Side-chain changes in a minibinder against a PRC-barrel protein

The target was a PRC-barrel domain-containing protein from Bacillaceae, possibly a single domain of it.

Target sequence: MRTVQALIGLPVISNTTGHEHGRVVDALFDGKEVVGLTVKRTHLFAQHAFLPISEIAHAGQEAVMIAGEQALKPFNREQKMLHPIHTGRRRFKGKPLLSEEGETLGLVEDVYFNVELGTIIGYEVTDGWLSDIKEGRKVVKGQHLVISKERAILSL

Starting binder sequence: SLQAYIEMLQSGKKDLKANFEKKLSKKRAQGKGPDHPEVQKLVRVYKEGMADLNAFLAAARAMQ

The two are predicted to dock like this:
Amino acid sequence: MRTVQALIGLPVISNTTGHEHGRVVDALFDGKEVVGLTVKRTHLFAQHAFLPISEIAHAGQEAVMIAGEQALKPFNREQKMLHPIHTGRRRFKGKPLLSEEGETLGLVEDVYFNVELGTIIGYEVTDGWLSDIKEGRKVVKGQHLVISKERAILSL
Amino acid sequence: SLQAYIEMLQSGKKDLKANFEKKLSKKRAQGKGPDHPEVQKLVRVYKEGMADLNAFLAAARAMQ
Repeated sequence: MRTVQALIGLPVISNTTGHEHGRVVDALFDGKEVVGLTVKRTHLFAQHAFLPISEIAHAGQEAVMIAGEQALKPFNREQKMLHPIHTGRRRFKGKPLLSEEGETLGLVEDVYFNVELGTIIGYEVTDGWLSDIKEGRKVVKGQHLVISKERAILSL
Repeated sequence: SLQAYIEMLQSGKKDLKANFEKKLSKKRAQGKGPDHPEVQKLVRVYKEGMADLNAFLAAARAMQ
């Protein structure tokens, strides 16, 4: 089990050649599961790549292992329907998370998931807008999210 | 809280199993049997993921 934050900055390494092909910069999910990772490629000015969860050989403590560079796919229009977790204006991190009854659960801080299957285990939320950063983090569980630009609704 | 964390891990085990069963069913619908490399990988990562969640649960319960 990992948080998305724990994966950010990890090298993406081929387990057949030992070469670094990029670094993790985000995860992408569909409201139900993590579908893949956003990878900044090592080549200067290269577009970011999409690493599907199914192409991950192993998620180590210090690296994400792949079989080869072919695991890195074009980051294209299909990924536009996915929700970035940590980066960009549409990121899930920082959205208000509400219950189905409209109760504020907190602001999204991170996601716990199984990396090799993409299964979401839970959400980390803050309880305050800046009142106490050190003590404001909680964990919540749910089965489904309805995600908009403004907020997310968690069904149990 | 520690109790909310334990409940998250318990629910996470159920969700890991459900996700595995869905992906396994999809592999079977594609004609991929138990000896197919993709099926063998799916079973391996499921078993490892479940063992990992059990280890987190054991550690959290020991803190109660």

All structures and outcomes reported here are computational predictions from a structural model, plausible but not measured or verified by experiment.

The first trial made the edit L16A in the binder's first helix, and the modelled interaction became much weaker. The leucine had rested against N114, L117 and T119 of the target, whereas the alanine variant could not be placed on the target with confidence. Alanine keeps only a methyl group of leucine's branched, nonpolar side chain, so the edit probably emptied a space that needed filling. The starting sequence remained the working design.

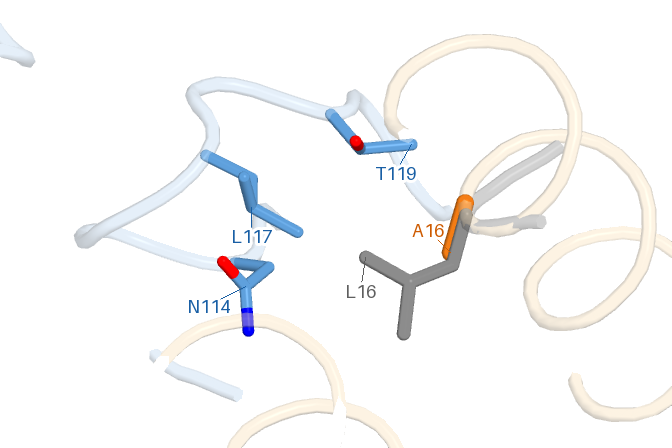
L16A beside target N114, L117 and T119, with the variant laid onto the earlier pose, the old side chain in gray, the new one in orange and target residues in blue. Throughout, dashed lines are the polar contacts of just the one model drawn; the text follows the consensus of the predictions, so the two can differ.

The second trial introduced R44F in the second helix, and computed binding fell sharply. The arginine had only grazed target A57, and the phenylalanine made no lasting contact with the target. So small a difference in contacts did not explain the loss, although a rigid aromatic ring may have been awkward to accommodate in place of a flexible chain. The edit was dropped.

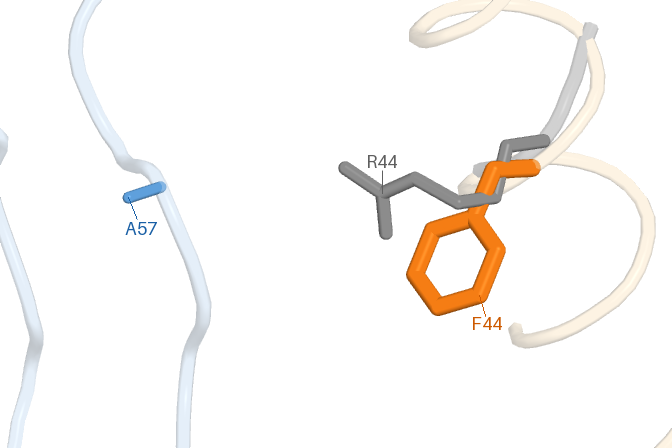
R44F shown with target A57.

F56H, farther along the second helix, was tested in the third trial and was predicted to boost binding. Both the old and the new ring lay against M1, the target's first residue, so the contacts alone did not account for the gain. Histidine is smaller and more polar than phenylalanine, which might suit a position beside the end of the target chain. F56H was carried forward in the working design.

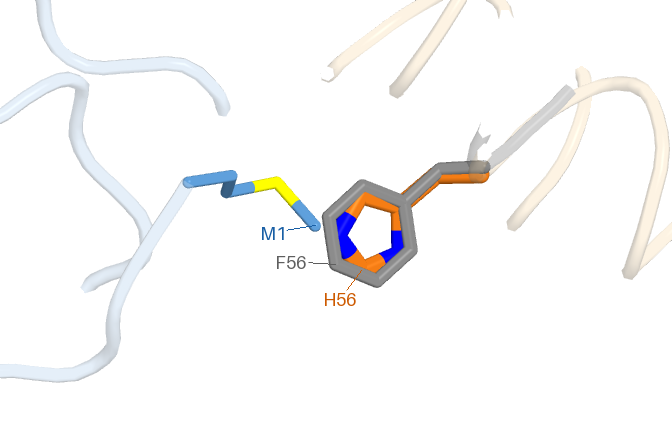
F56H shown with target M1.

In the fourth trial, Q10E left computed binding essentially unchanged. Neither glutamine nor glutamate at this position in the first helix engaged the target consistently. The edit added a negative charge while preserving shape, and that charge apparently had no partner to attract or repel across the interface. Q10 was retained.

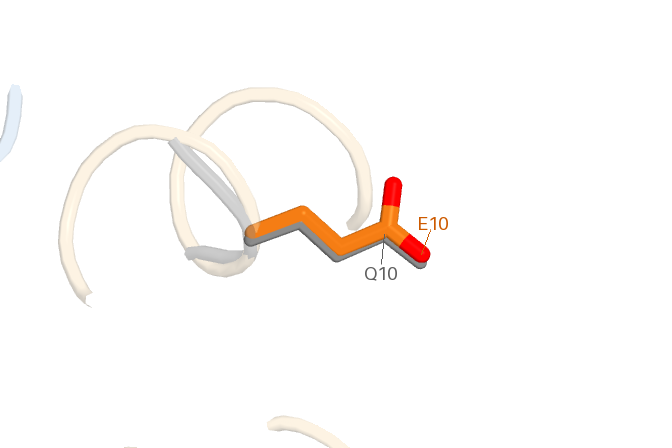
Q10E, with no target residue near enough to be drawn.

The predicted effect of F20Y, in the fifth trial, was neutral. This first-helix position had no regular contact with the target, and the hydroxyl group of tyrosine did not create one. Nearby, binder K23 lost its contact with target L117, at no evident cost. The working design kept F20.

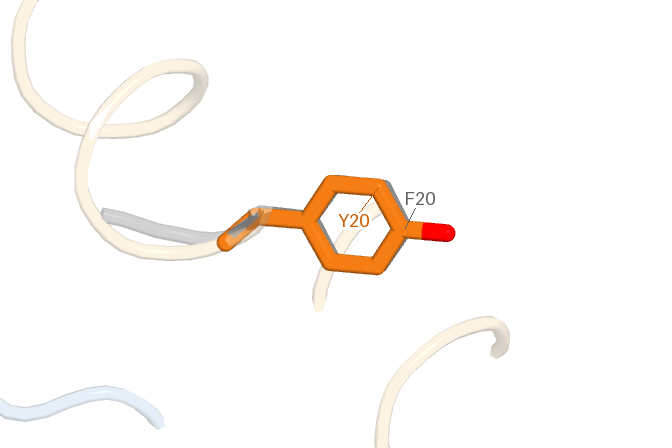
F20Y, with no target residue close enough to appear.

The sixth trial, K22M, also made little difference to the modelled interaction. Binder K22 had formed a salt bridge with target E33 in the starting design, but it had no persistent contact in the working design, and neither did methionine. Binder N19 lost hydrogen bonds to target T119 and the L117 backbone, and binder K23 again lost contact with L117. These contacts seemed able to shift without much consequence, and the edit was not adopted.

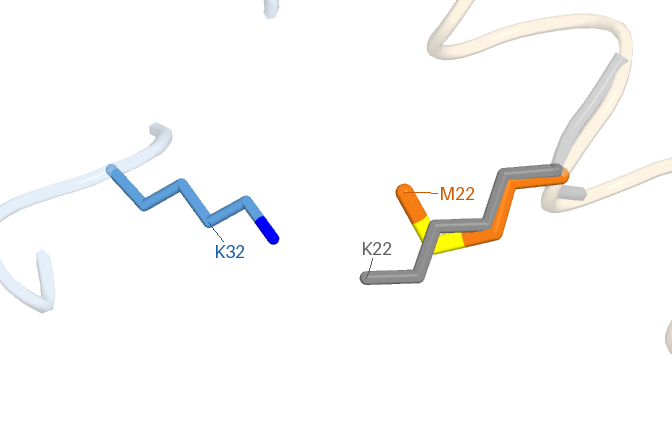
K22M shown with target K32.

The seventh trial returned to position 56 with H56K, and computed binding held level. Lysine lay against target M1 as histidine had, while binder M8 gained contact with M1 and binder N19 with target T119. A ring was therefore apparently unnecessary here. Since lysine matched histidine, and histidine had surpassed phenylalanine, the position may prefer a side chain that combines some packing surface with polar atoms. H56 stayed.

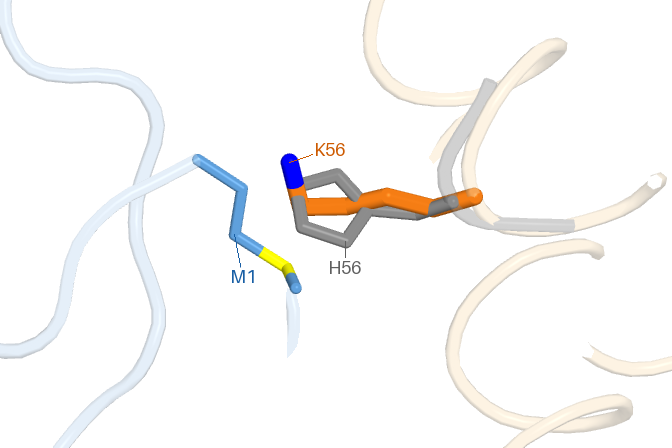
H56K shown with target M1.

N19R, the first-helix edit of the eighth trial, was expected to reduce affinity. The asparagine had hydrogen-bonded to target E33, T119 and the backbone of L117. Arginine kept the backbone bond and formed a salt bridge with E33, but the bond to T119 disappeared, as did binder K23's own salt bridge with E33. The new charge pair thus came at the expense of an existing one, and the long side chain may have fitted this polar patch less well than a compact amide. The edit was discarded.

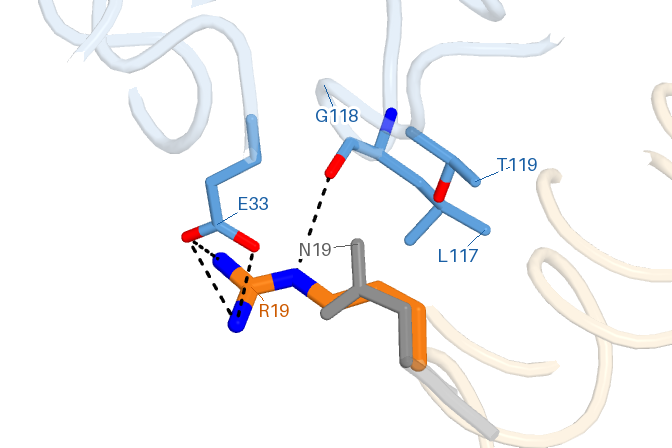
N19R among target E33, L117, G118 and T119.

In the ninth trial, S11T had no appreciable predicted effect. Serine and threonine both sat against target K141 from the first helix. Threonine retains the hydroxyl and adds a methyl group, for which there seemed to be room but no reward. The working design kept S11.

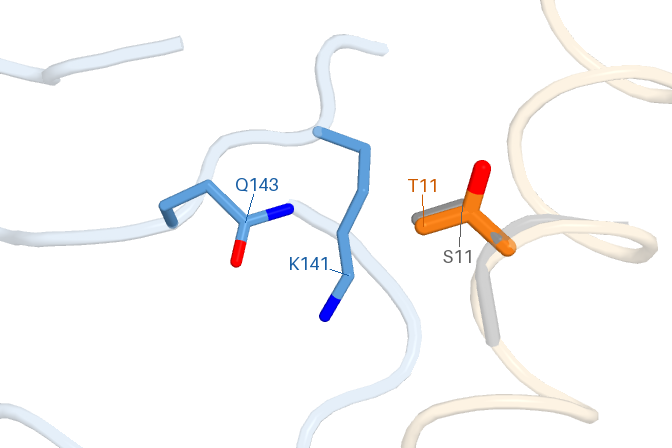
S11T shown with target K141 and Q143.

K23R followed in the tenth trial, and the modelled interaction was about as strong as before. The lysine, in the first helix, had paired with target E33 and leaned against L117. Arginine preserved the positive charge and the salt bridge, and met L117 through a hydrogen bond to its backbone instead. The two arrangements appeared equivalent, and K23 was left in place.

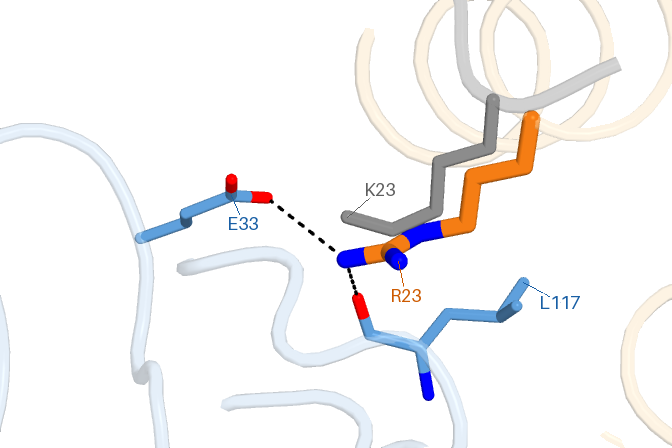
K23R shown with target E33 and L117.

The eleventh trial placed K23L at the same position, and computed binding scarcely moved. Leucine, being uncharged, could not form the salt bridge with target E33, and it only brushed L117. The salt bridge therefore seemed to contribute little overall, as is common for surface charge pairs that compete with water. This also suggested that its loss was not the main problem with N19R. The edit was set aside.

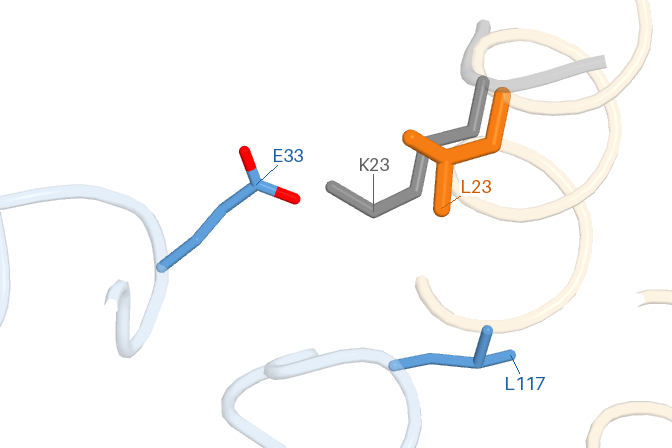
K23L shown with target E33 and L117.

With G12A, in the twelfth trial, the modelled interaction weakened. The glycine in the first helix had made only marginal contact with target I121, and alanine pressed its methyl group against that residue. At the same time, binder M8 lost contact with target Y112, and binder L53 with target M1. Although alanine usually favors a helix more than glycine does, here it probably acted as a wedge that disturbed the surrounding packing. G12 was retained.

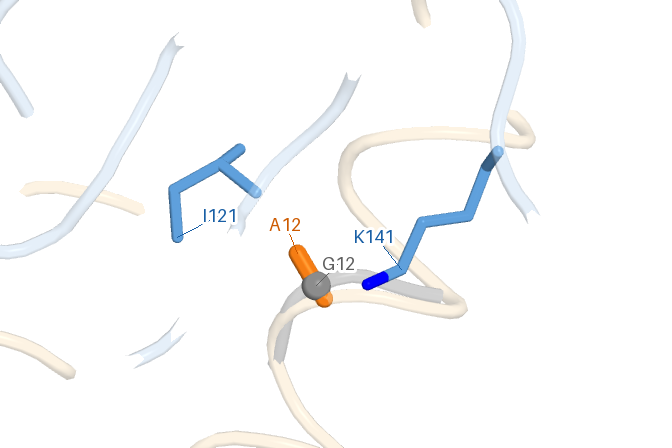
G12A shown with target I121 and K141.

The thirteenth trial tested M8Y, which was predicted to diminish binding greatly. From the first helix, methionine had nestled among target Y112, I121, G122 and V139, whereas tyrosine reached only I121 and V139. Binder Y5 also parted from target V139, and binder L53 from target M1. A flexible, nonpolar methionine can follow the contours of a hydrophobic site, and the broad, rigid ring presumably could not. The edit was not kept.

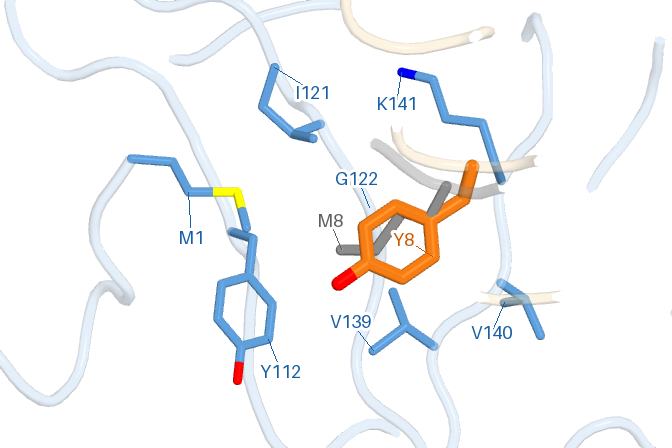
M8Y among target M1, Y112, I121, G122, V139, V140 and K141.

K23Y, in the fourteenth trial, was expected to leave affinity much the same. Tyrosine replaced the salt bridge to target E33 with a hydrogen bond and maintained the contact with L117, while binder N19 lost its bond to the L117 backbone. Position 23 had now accepted charged, aliphatic and aromatic side chains alike, suggesting that it placed few demands on chemistry. The lysine remained.

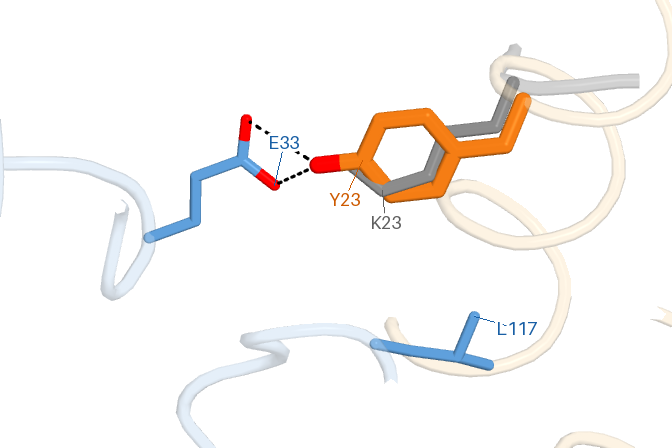
K23Y shown with target E33 and L117.

In the fifteenth trial, L9I neither raised nor lowered computed binding noticeably. Both isomers lay against target M1 from the first helix. They are equally large and similarly hydrophobic, and the contact appeared indifferent to where the side chain branched. The working design kept L9.

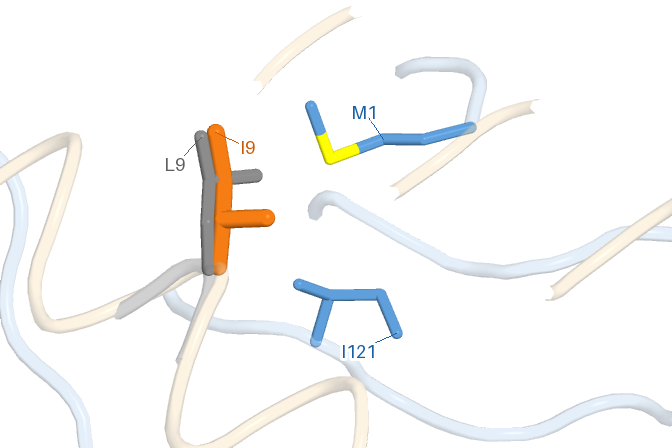
L9I shown with target M1 and I121.

The sixteenth trial examined M8N, and its predicted effect was strongly negative. Asparagine gave up methionine's packing with target Y112, I121, G122 and V139, instead hydrogen-bonding to the V139 backbone and touching K141. Binder Y5, S11 and L53 lost their contacts with target V139, K141 and M1, respectively. The new hydrogen bond evidently could not make up for the lost nonpolar surface. Taken with M8Y, this implied that the site needed both hydrophobicity and a suitable shape, and M8 stayed.

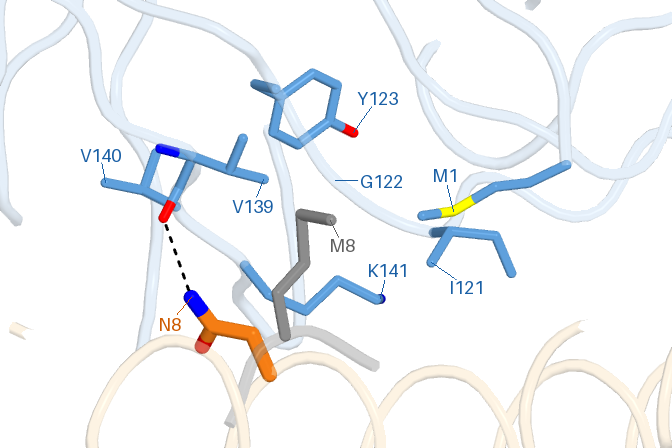
M8N among target M1, I121, G122, Y123, V139, V140 and K141.

The seventeenth trial made the edit D15N in the first helix, and computed binding went up. The aspartate had only skimmed target T119 and I120. Asparagine formed hydrogen bonds to the backbone of target I120 and G142, and binder N19 gained packing against T119. The two side chains are nearly the same size, but an amide can donate hydrogen bonds as well as accept them, whereas a charged carboxylate only accepts. That ability, perhaps along with removal of a charge from the interface, probably explained the gain. D15N joined F56H in the working design.

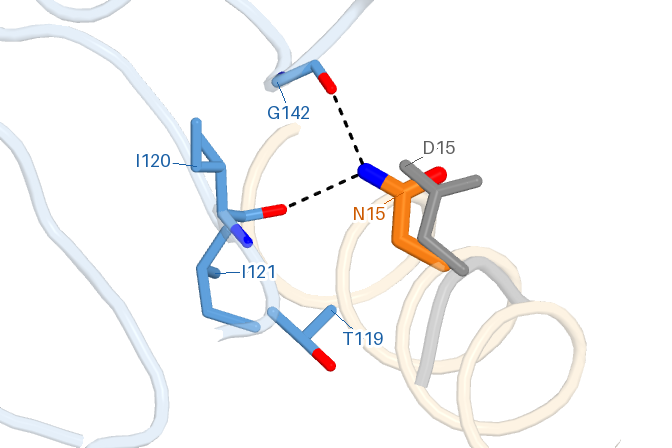
D15N among target T119, I120, I121 and G142.

Y5V, in the eighteenth trial, left the modelled interaction about where it had been. The tyrosine, near the start of the first helix, had covered target M1 and V139, while the much smaller valine made only light contact with V139. Binder N19 also lost its packing against target T119. The ring's contacts thus seemed dispensable, unlike those of the neighboring M8. The edit was not carried forward.

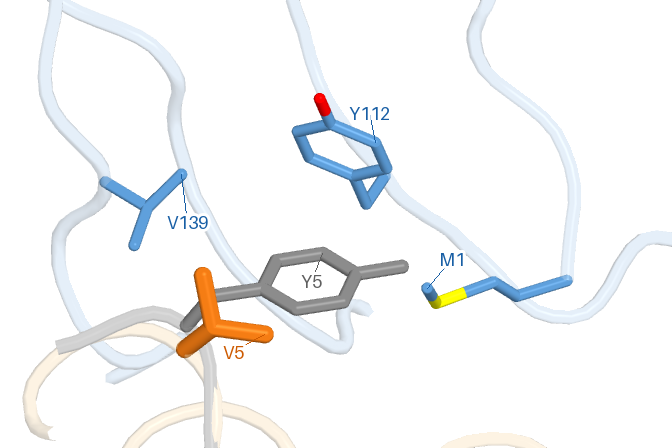
Y5V shown with target M1, Y112 and V139.

The nineteenth trial introduced R44M, with a negligible predicted effect. Arginine's faint contact with target A57 disappeared, and methionine established no lasting replacement. Because methionine lacked both the charge and that contact, neither loss was a likely explanation for the earlier R44F result, although the working design had changed in between. The shape or rigidity of phenylalanine remained a possible cause. R44 was retained.

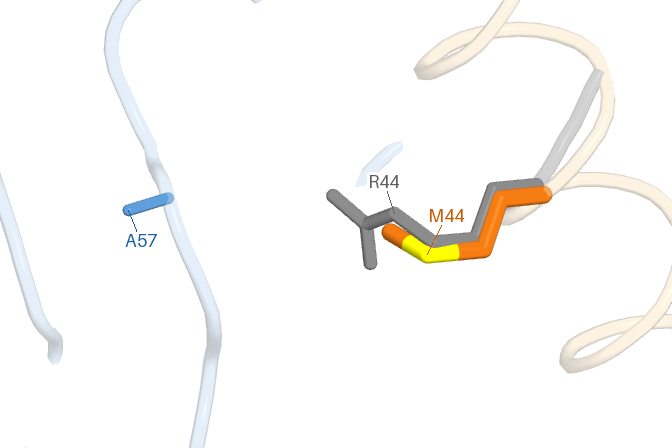
R44M shown with target A57.

The best design overall carried D15N and F56H. Its modelled interaction was much stronger than that of the starting design, and its interface was predicted with confidence.

Final binder sequence: SLQAYIEMLQSGKKNLKANFEKKLSKKRAQGKGPDHPEVQKLVRVYKEGMADLNAHLAAARAMQ

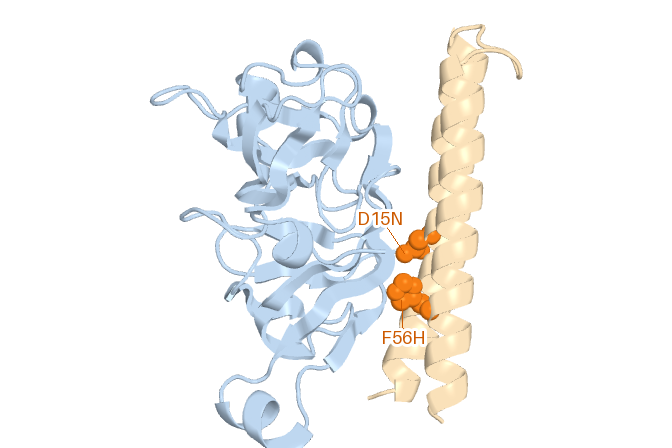
The whole final complex, with the target in pale blue, the binder in pale orange and the side chains that differ from the start as orange spheres.

Against this target, the predictions favored well-fitted nonpolar side chains at two positions in the binder's first helix: methionine at 8, among target Y112, I121, G122 and V139, and leucine at 16, against target N114, L117 and T119. Between them, glycine at 12 was preferred, probably because it left room for target I121. Compact, neutral amides suited the adjoining polar sites, with binder N15 bonding to the backbone of target I120 and G142, and binder N19 to target T119 and the L117 backbone. Beside target M1, histidine or lysine at 56 was favored over phenylalanine.

Binder positions 5, 9, 10, 11, 20, 22 and 23 tolerated the substitutions tried, and salt bridges to target E33 appeared optional. In the second helix, binder K41 bonded to the backbone of target S54 and I56, V45 and Y46 lay against target L117, and D52 and L53 met target M1, but these positions were never varied and their importance remained untested. The predictions argued against shrinking binder L16 to alanine, replacing M8 with a rigid ring or a short polar group, adding even a methyl at 12, keeping aspartate at 15, and placing arginine at 19 or phenylalanine at 44.